The binder covers a mostly helical surface on a TipAS antibiotic-recognition domain-containing protein from Lachnospiraceae, where aromatic and aliphatic side chains lie among polar groups. It is a nanobody, and all three of its CDR loops met this surface at the outset. The structures and binding changes described here are computational predictions, not observations.

Target sequence: MKNGKKHYIKTVSSEEMQKGYAKVVEWYGGKEQFLSVANNPISKEAAESYNQQFDNLLYKLAAKKVCSPDSSEVRELVSEYGFLMKQLSQIKKEHGLMVAQAQYYRNEKIKPMIDEKYGNGTAEFFAQAFEAFYKDK

Starting nanobody: QVQLQESGGGLVQPGGSLRLSCAASGTYYFIPAMGWYRQAPGKERELVASIIGDDDTVYAESVEGRFTISRDNVKNTLYLQMNSLKPEDTAMYYCRDIFFSSWGQGTQVTVSS

A model of the two together, with the target as the first chain:
Amino acid sequence: MKNGKKHYIKTVSSEEMQKGYAKVVEWYGGKEQFLSVANNPISKEAAESYNQQFDNLLYKLAAKKVCSPDSSEVRELVSEYGFLMKQLSQIKKEHGLMVAQAQYYRNEKIKPMIDEKYGNGTAEFFAQAFEAFYKDK
Amino acid sequence: QVQLQESGGGLVQPGGSLRLSCAASGTYYFIPAMGWYRQAPGKERELVASIIGDDDTVYAESVEGRFTISRDNVKNTLYLQMNSLKPEDTAMYYCRDIFFSSWGQGTQVTVSS
């Protein structure tokens, strides 16, 4: 008989995490933080709310395509996106993840899907906006 | 809004192979981490394999060397190649975005002689 919340998901041991270590350290700050996230997913209702918020932010960002991807208006929207992603993912530092987001939007198979939903040229604009905000220099 | 659809399960003899697929839809952003879980009758679900980013993988000890997780970020599809299958691998297999609590229907893998 079980008490508490662990009856569906087993904890991955730190030894099993030896491979894949770079992303775990970069994004989560360590194995313990990653395992905490993996064992405590957000609710379905919270996930739906996050998805709506991301979609709204992406539409707002797409509407700013005529602006420089480094403009203050664009940077504010990208900052909101990063904060929301950090909350969802419970990552310690989000900039590596957001650089991965920029690379995702430059994938030749992904760009048409994004542009179909958010407008022509939008995927490249997203990539530029995320890179401009999260570059270390 | 992310939806995951597992497929590729079936009945195989010990020593056989199967390749599971998990199609993700509704993903207008990069999913940072995905995983395969399994649940045998009367047992808890357990993490079998995870992939972080494109290529950083972690396996449960019981499947290491026999199973390979991979993903195609263009199709948002997660794969589990299962080789050298054993009766103890019999279970319902589920894929998941690590961050979300929802589960799909899963795909049944049955290994019996």

Numbering is sequential along each chain, not by an antibody scheme. Each round was compared with its parent, the best design up to that point.

## Round 1: P32M, R96W, F100M

Binder P32 rested on target L97, R96 hydrogen-bonded to the target's A38 backbone, and F100 lay against target A47 and L88. With all three replaced, the design ranked lower. The pose shifted, both methionines only grazed the target, and W96 touched A38 without the hydrogen bond, losses that probably added up.

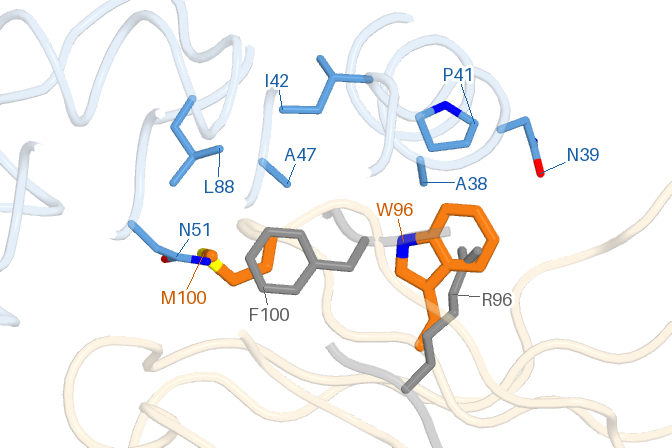
F100M and R96W near target A38, A47 and L88, with old side chains gray, new ones orange and target residues blue. Each close-up shows one of several predicted models, with close polar atoms joined by dashes; the text counts only contacts that most of the models share.

## Round 2: I52E, G53W

Binder I52 sat among target V24, W27 and F34, while G53 skimmed that patch's edge. The modelled interface deteriorated. E52 hydrogen-bonded to target Y28 and W53 reached target L97, but the binder moved and position 52 lost V24 and F34. A carboxylate in hydrophobic surroundings, or the bulk beside it, may have been responsible.

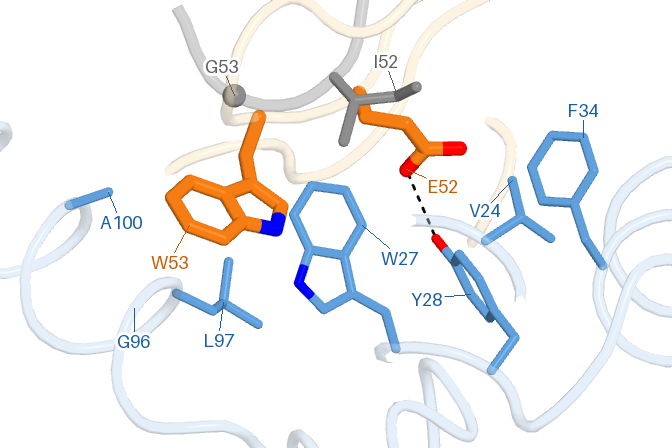
I52E and G53W beside target W27, Y28 and L97.

## Round 3: V58A, F99W

Binder V58 brushed target M17, and F99 nestled among target Y28, V37, L88 and S89. The ranking hardly moved. In a shifted pose, W99 hydrogen-bonded to target Y28 and met M85, S89 and L97, apparently an even trade.

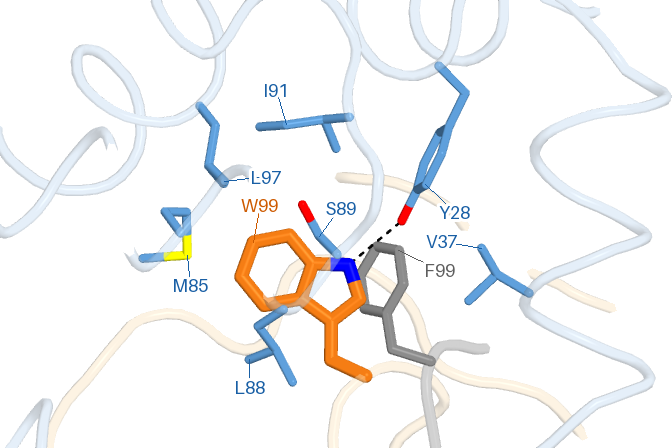
F99W among target Y28, M85, S89 and L97.

## Round 4: Y28N, Y29F

The binder's Y28 lay across target M113, I114, K117 and Y118, and its Y29 hydrogen-bonded to target N51. Predicted stability stayed about the same. N28 covered less surface but hydrogen-bonded to Y118, and F29 found target F54, suggesting that neither tyrosine was indispensable.

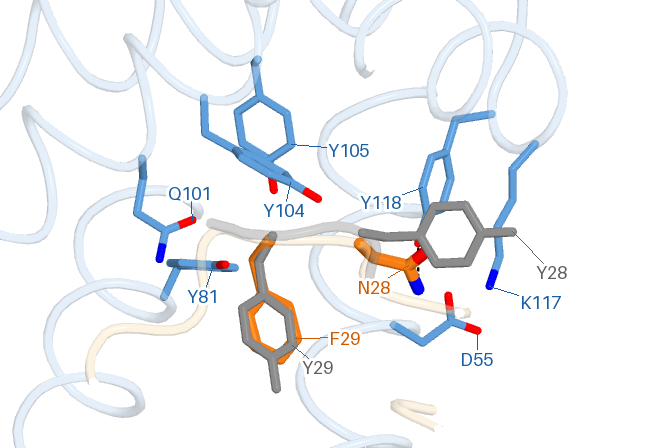
Y28N and Y29F near target Y105, K117 and Y118.

## Round 5: I52L, T57I, Y59H

Binder I52 occupied the patch around target W27, T57 grazed target G20, and Y59 had no steady partner. This variant ranked level with the parent. L52 stayed on V24 and W27, as suits a similar aliphatic residue, and H59 reached target M17 without evident net benefit.

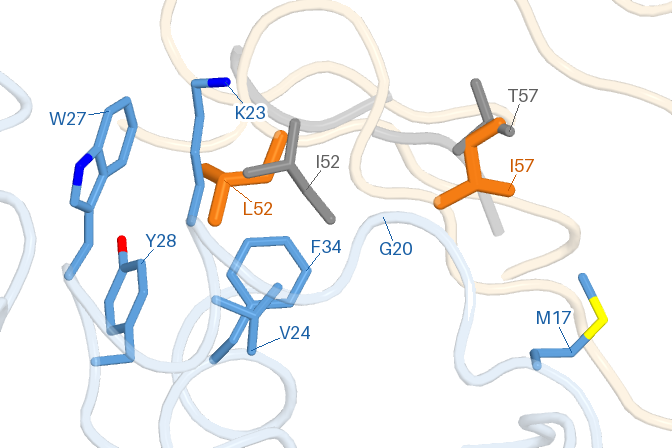
I52L and T57I beside target G20, V24 and W27.

## Round 6: A33V, T57V, Y59N, F99M

Binder A33 and T57 barely reached target F34 and G20, respectively, Y59 lacked a partner, and F99 leaned on the target around L88. The modelled interface improved, and this design became the parent. V33 packed against target Y28 and F34, V57 formed a backbone hydrogen bond with G20, M99 kept target L88 and S89, and N59 stayed unengaged. Better filling by valine is plausible, though no replacement was isolated.

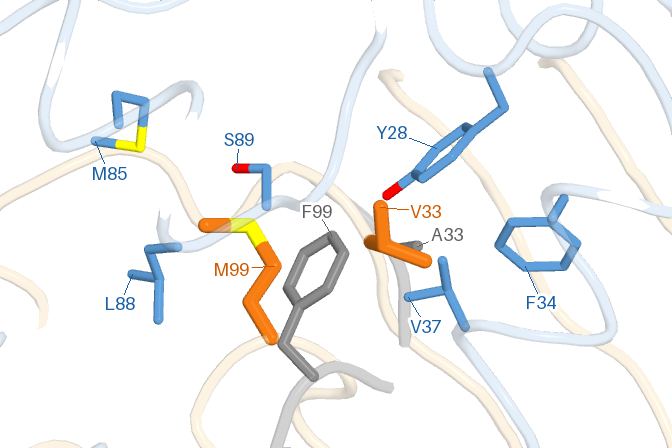
F99M and A33V among target Y28, F34, L88 and S89.

## Round 7: Y28V, F30S, I52A

Three binder side chains shrank: Y28 on the target's M113 to Y118 stretch, F30 on its A100, Q101 and Y104, and I52 on its W27 patch. Together the replacements were predicted to stabilize the complex and were carried forward. V28 and S30 kept backbone hydrogen bonds to target Y105 and Q101, respectively, and A52 still touched W27. Binder V33 gained W27 and I98 gained target F34, so trimming may have let neighbours settle.

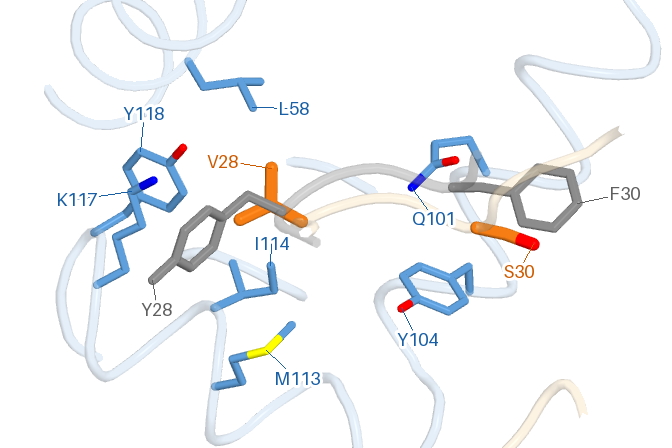
Y28V and F30S near target Q101, Y104, I114 and Y118.

## Round 8: T27K, A52L, F100R

Binder T27 lightly touched target Y104 and M113, A52 met target W27, and F100 rested on target M85 and L88. The result ranked alongside the parent. K27 formed a salt bridge with target E116, L52 spread across its patch, and R100 hydrogen-bonded to target N51 while lying on F54. The pose shifted, however, and binder S30 lost its contacts, perhaps cancelling those gains.

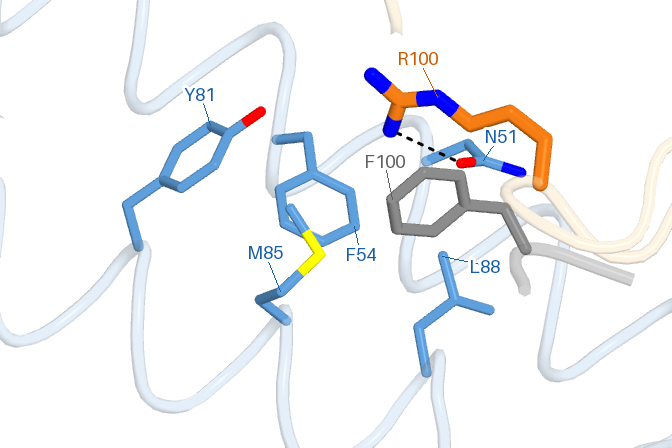
F100R among target N51, F54, M85 and L88.

## Round 9: Y29W, P32S, V58A

Binder Y29 made only glancing contacts, P32 touched target W27 and L97, and V58 met target M17, G20 and Y21. The modelled interface was about as good as before. W29 and S32 had no steady partners and A58 kept only Y21, but gains elsewhere, including binder S50 on target F34, may have compensated.

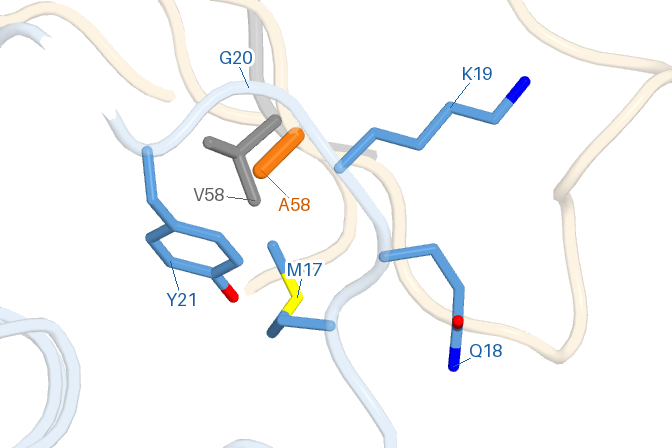
V58A beside target M17, G20 and Y21.

## Round 10: Y29N, D56N

Binder Y29 hovered near target N51 and Y81, while D56 hydrogen-bonded to the target backbone at A22 and K23. The pair ranked higher, giving a new parent. The binder shifted, N29 hydrogen-bonded to Y81, and binder D55 took over the K23 backbone as N56 withdrew. Either the shorter polar side chain at 29 or the rearranged CDR2 could account for the gain.

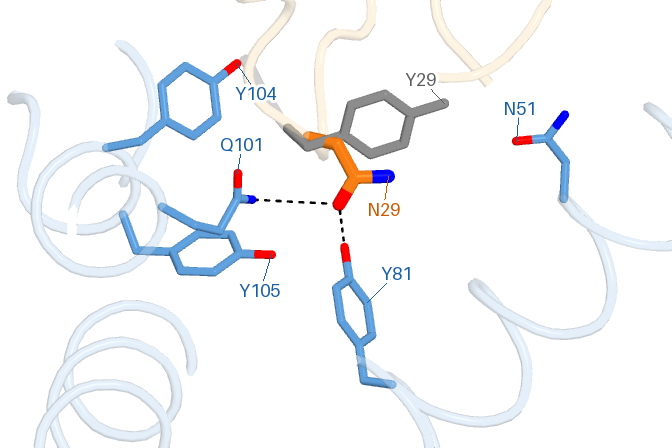
Y29N near target N51, Y81 and Q101.

## Round 11: G53I, F100Y

Binder G53 skimmed target W27, and F100 now sat among target F54, M85 and L88. The modelled interface deteriorated sharply. I53 met target Q101 and Y104, Y100 moved to target A47, and binder T27 and N29 lost their hydrogen bonds. Bulk at 53, or a hydroxyl unsuited to the hydrophobic site, probably displaced the binder.

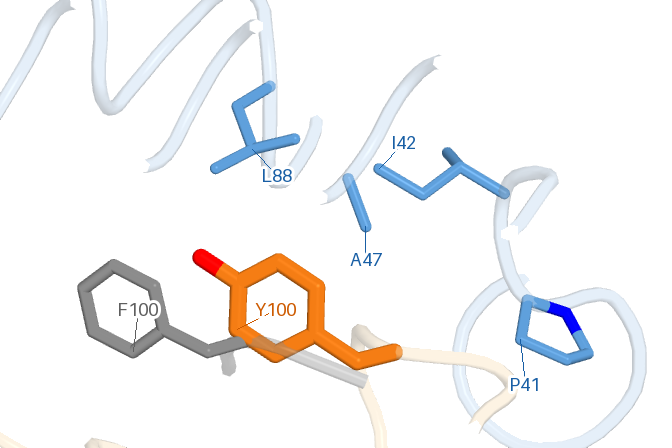
F100Y near target A47 and L88, with the old binder overlaid on the new pose.

## Round 12: V33K, D55Y, V57L, M99R

Binder V33 touched target W27 and F34, D55 held the target's A22 and K23 backbone, V57 met target Y21, and M99 lay among target M85, S89, I91 and L97. These replacements were predicted to destabilize the complex greatly. The pose changed, and although L57 found new packing, K33 made little contact, Y55 lost the hydrogen bonds and R99 touched only target L88. Charges at hydrophobic sites likely contributed.

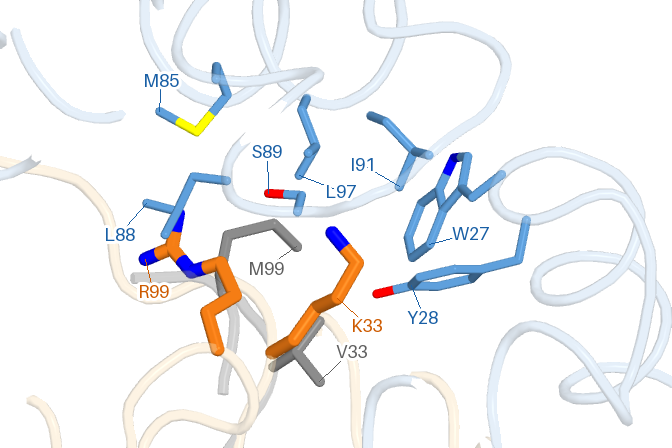
M99R and V33K among target W27, Y28, M85 and L88.

## Round 13: S50L, D55E

Binder S50 abutted target F34, and D55 gripped the target's A22 and K23 backbone. The design ranked far lower. L50 still touched F34, but E55 bonded to the backbone of target K19 and G20 instead, and binder T27 lost its bonds to target Y104. Either longer side chain may have pushed the binder out of register.

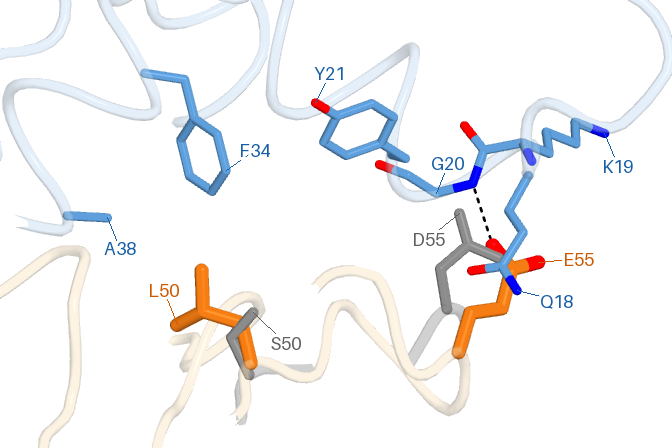
D55E and S50L near target K19, G20 and F34, with the old binder overlaid on the new pose.

## Round 14: S30V, F100V

Binder S30 hydrogen-bonded to target Q101 and touched Y104, while F100 spanned target F54, M85 and L88. A large destabilization was predicted. In the altered pose, V30 barely met its partners and V100 retained only L88. Valine lacks both serine's hydroxyl and phenylalanine's reach, and either deficit could have mattered.

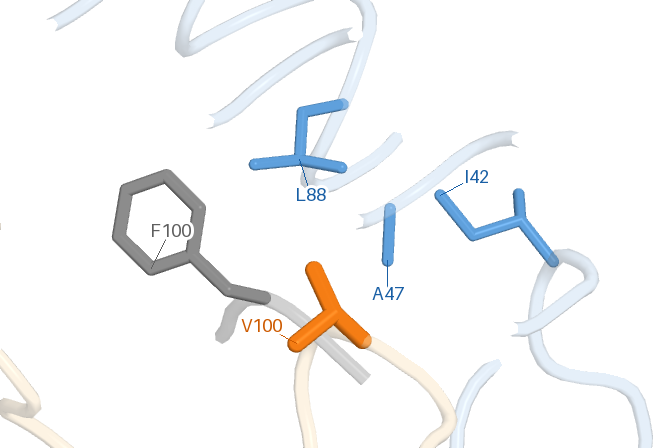
F100V near target I42, A47 and L88, with the old binder overlaid on the new pose.

## Round 15: N29Y, V33I, V57I, R96A

Binder N29 bonded to target Y81 and R96 to the target's A38 backbone, while V33 touched target W27 and F34, and V57 target Y21. The modelled interface deteriorated. As the pose shifted, Y29 bonded to target N51 and both isoleucines packed more broadly, but A96 lost contact. Extra packing apparently did not repay the original polar anchors.

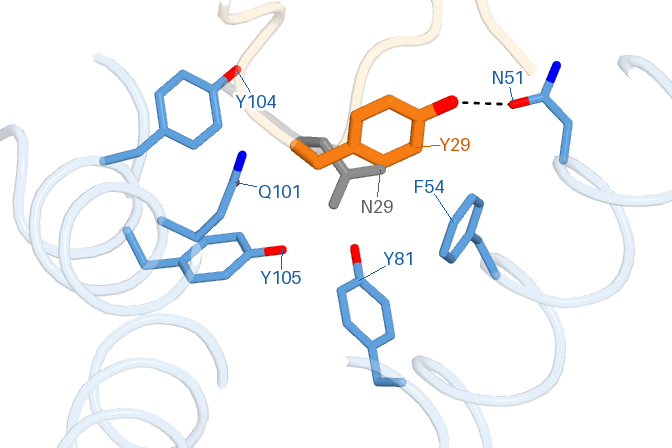
N29Y near target N51, F54 and Y81.

## Round 16: V28T, S30R, S50H, A52D

Binder V28, S30, S50 and A52 met target I114, Q101, F34 and W27, respectively. This variant ranked much lower than the parent. H50 and D52 kept their partners, but the binder shifted, with T28 and R30 making backbone hydrogen bonds to target Y104 in place of T27. Crowding at 30 or 50, or an acid against W27, may explain the loss.

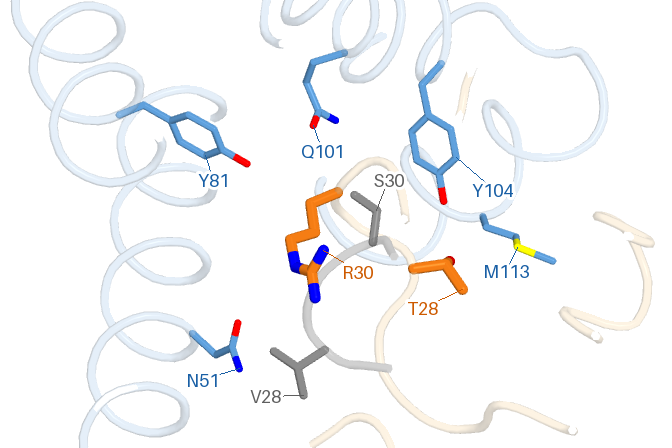
S30R and V28T near target Q101 and Y104, with the old binder overlaid on the new pose.

## What the predictions favor

The best design came from round 10 and ranked far above the start. Its confidently predicted interface arose from Y28V, Y29N, F30S, A33V, I52A, D56N, T57V, Y59N and F99M.

Final nanobody: QVQLQESGGGLVQPGGSLRLSCAASGTVNSIPVMGWYRQAPGKERELVASIAGDDNVVNAESVEGRFTISRDNVKNTLYLQMNSLKPEDTAMYYCRDIMFSSWGQGTQVTVSS

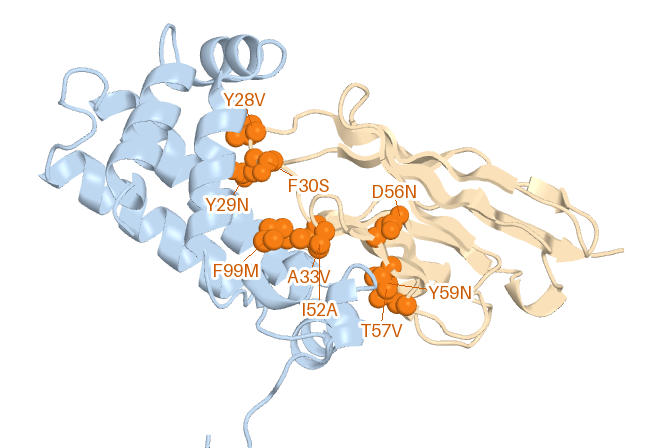
The final complex, with the target pale blue, the binder pale orange and side chains that differ from the start as orange spheres.

Because replacements always came in groups, individual preferences are inferences. The predictions favor a hydrophobic centre, with binder V33 on target W27 and F34, M99 against target M85, I91 and L97, and F100 on target F54, M85 and L88. Aromatics were also tolerated at 99, as was arginine at 100, and position 52 accepted alanine, leucine or isoleucine.

Around that centre they favor well-placed hydrogen bonds: binder T27, N29 and S30 to target Y104, Y81 and Q101, binder D55 to the target's A22 and K23 backbone, and binder R96 to its A38 backbone. They argue against acids at binder position 52, positive charges at 33 and 99, larger residues at 50, 53 and 55, and giving up S30 or R96. On this surface, compact side chains that preserved the polar anchors generally fared better than added bulk.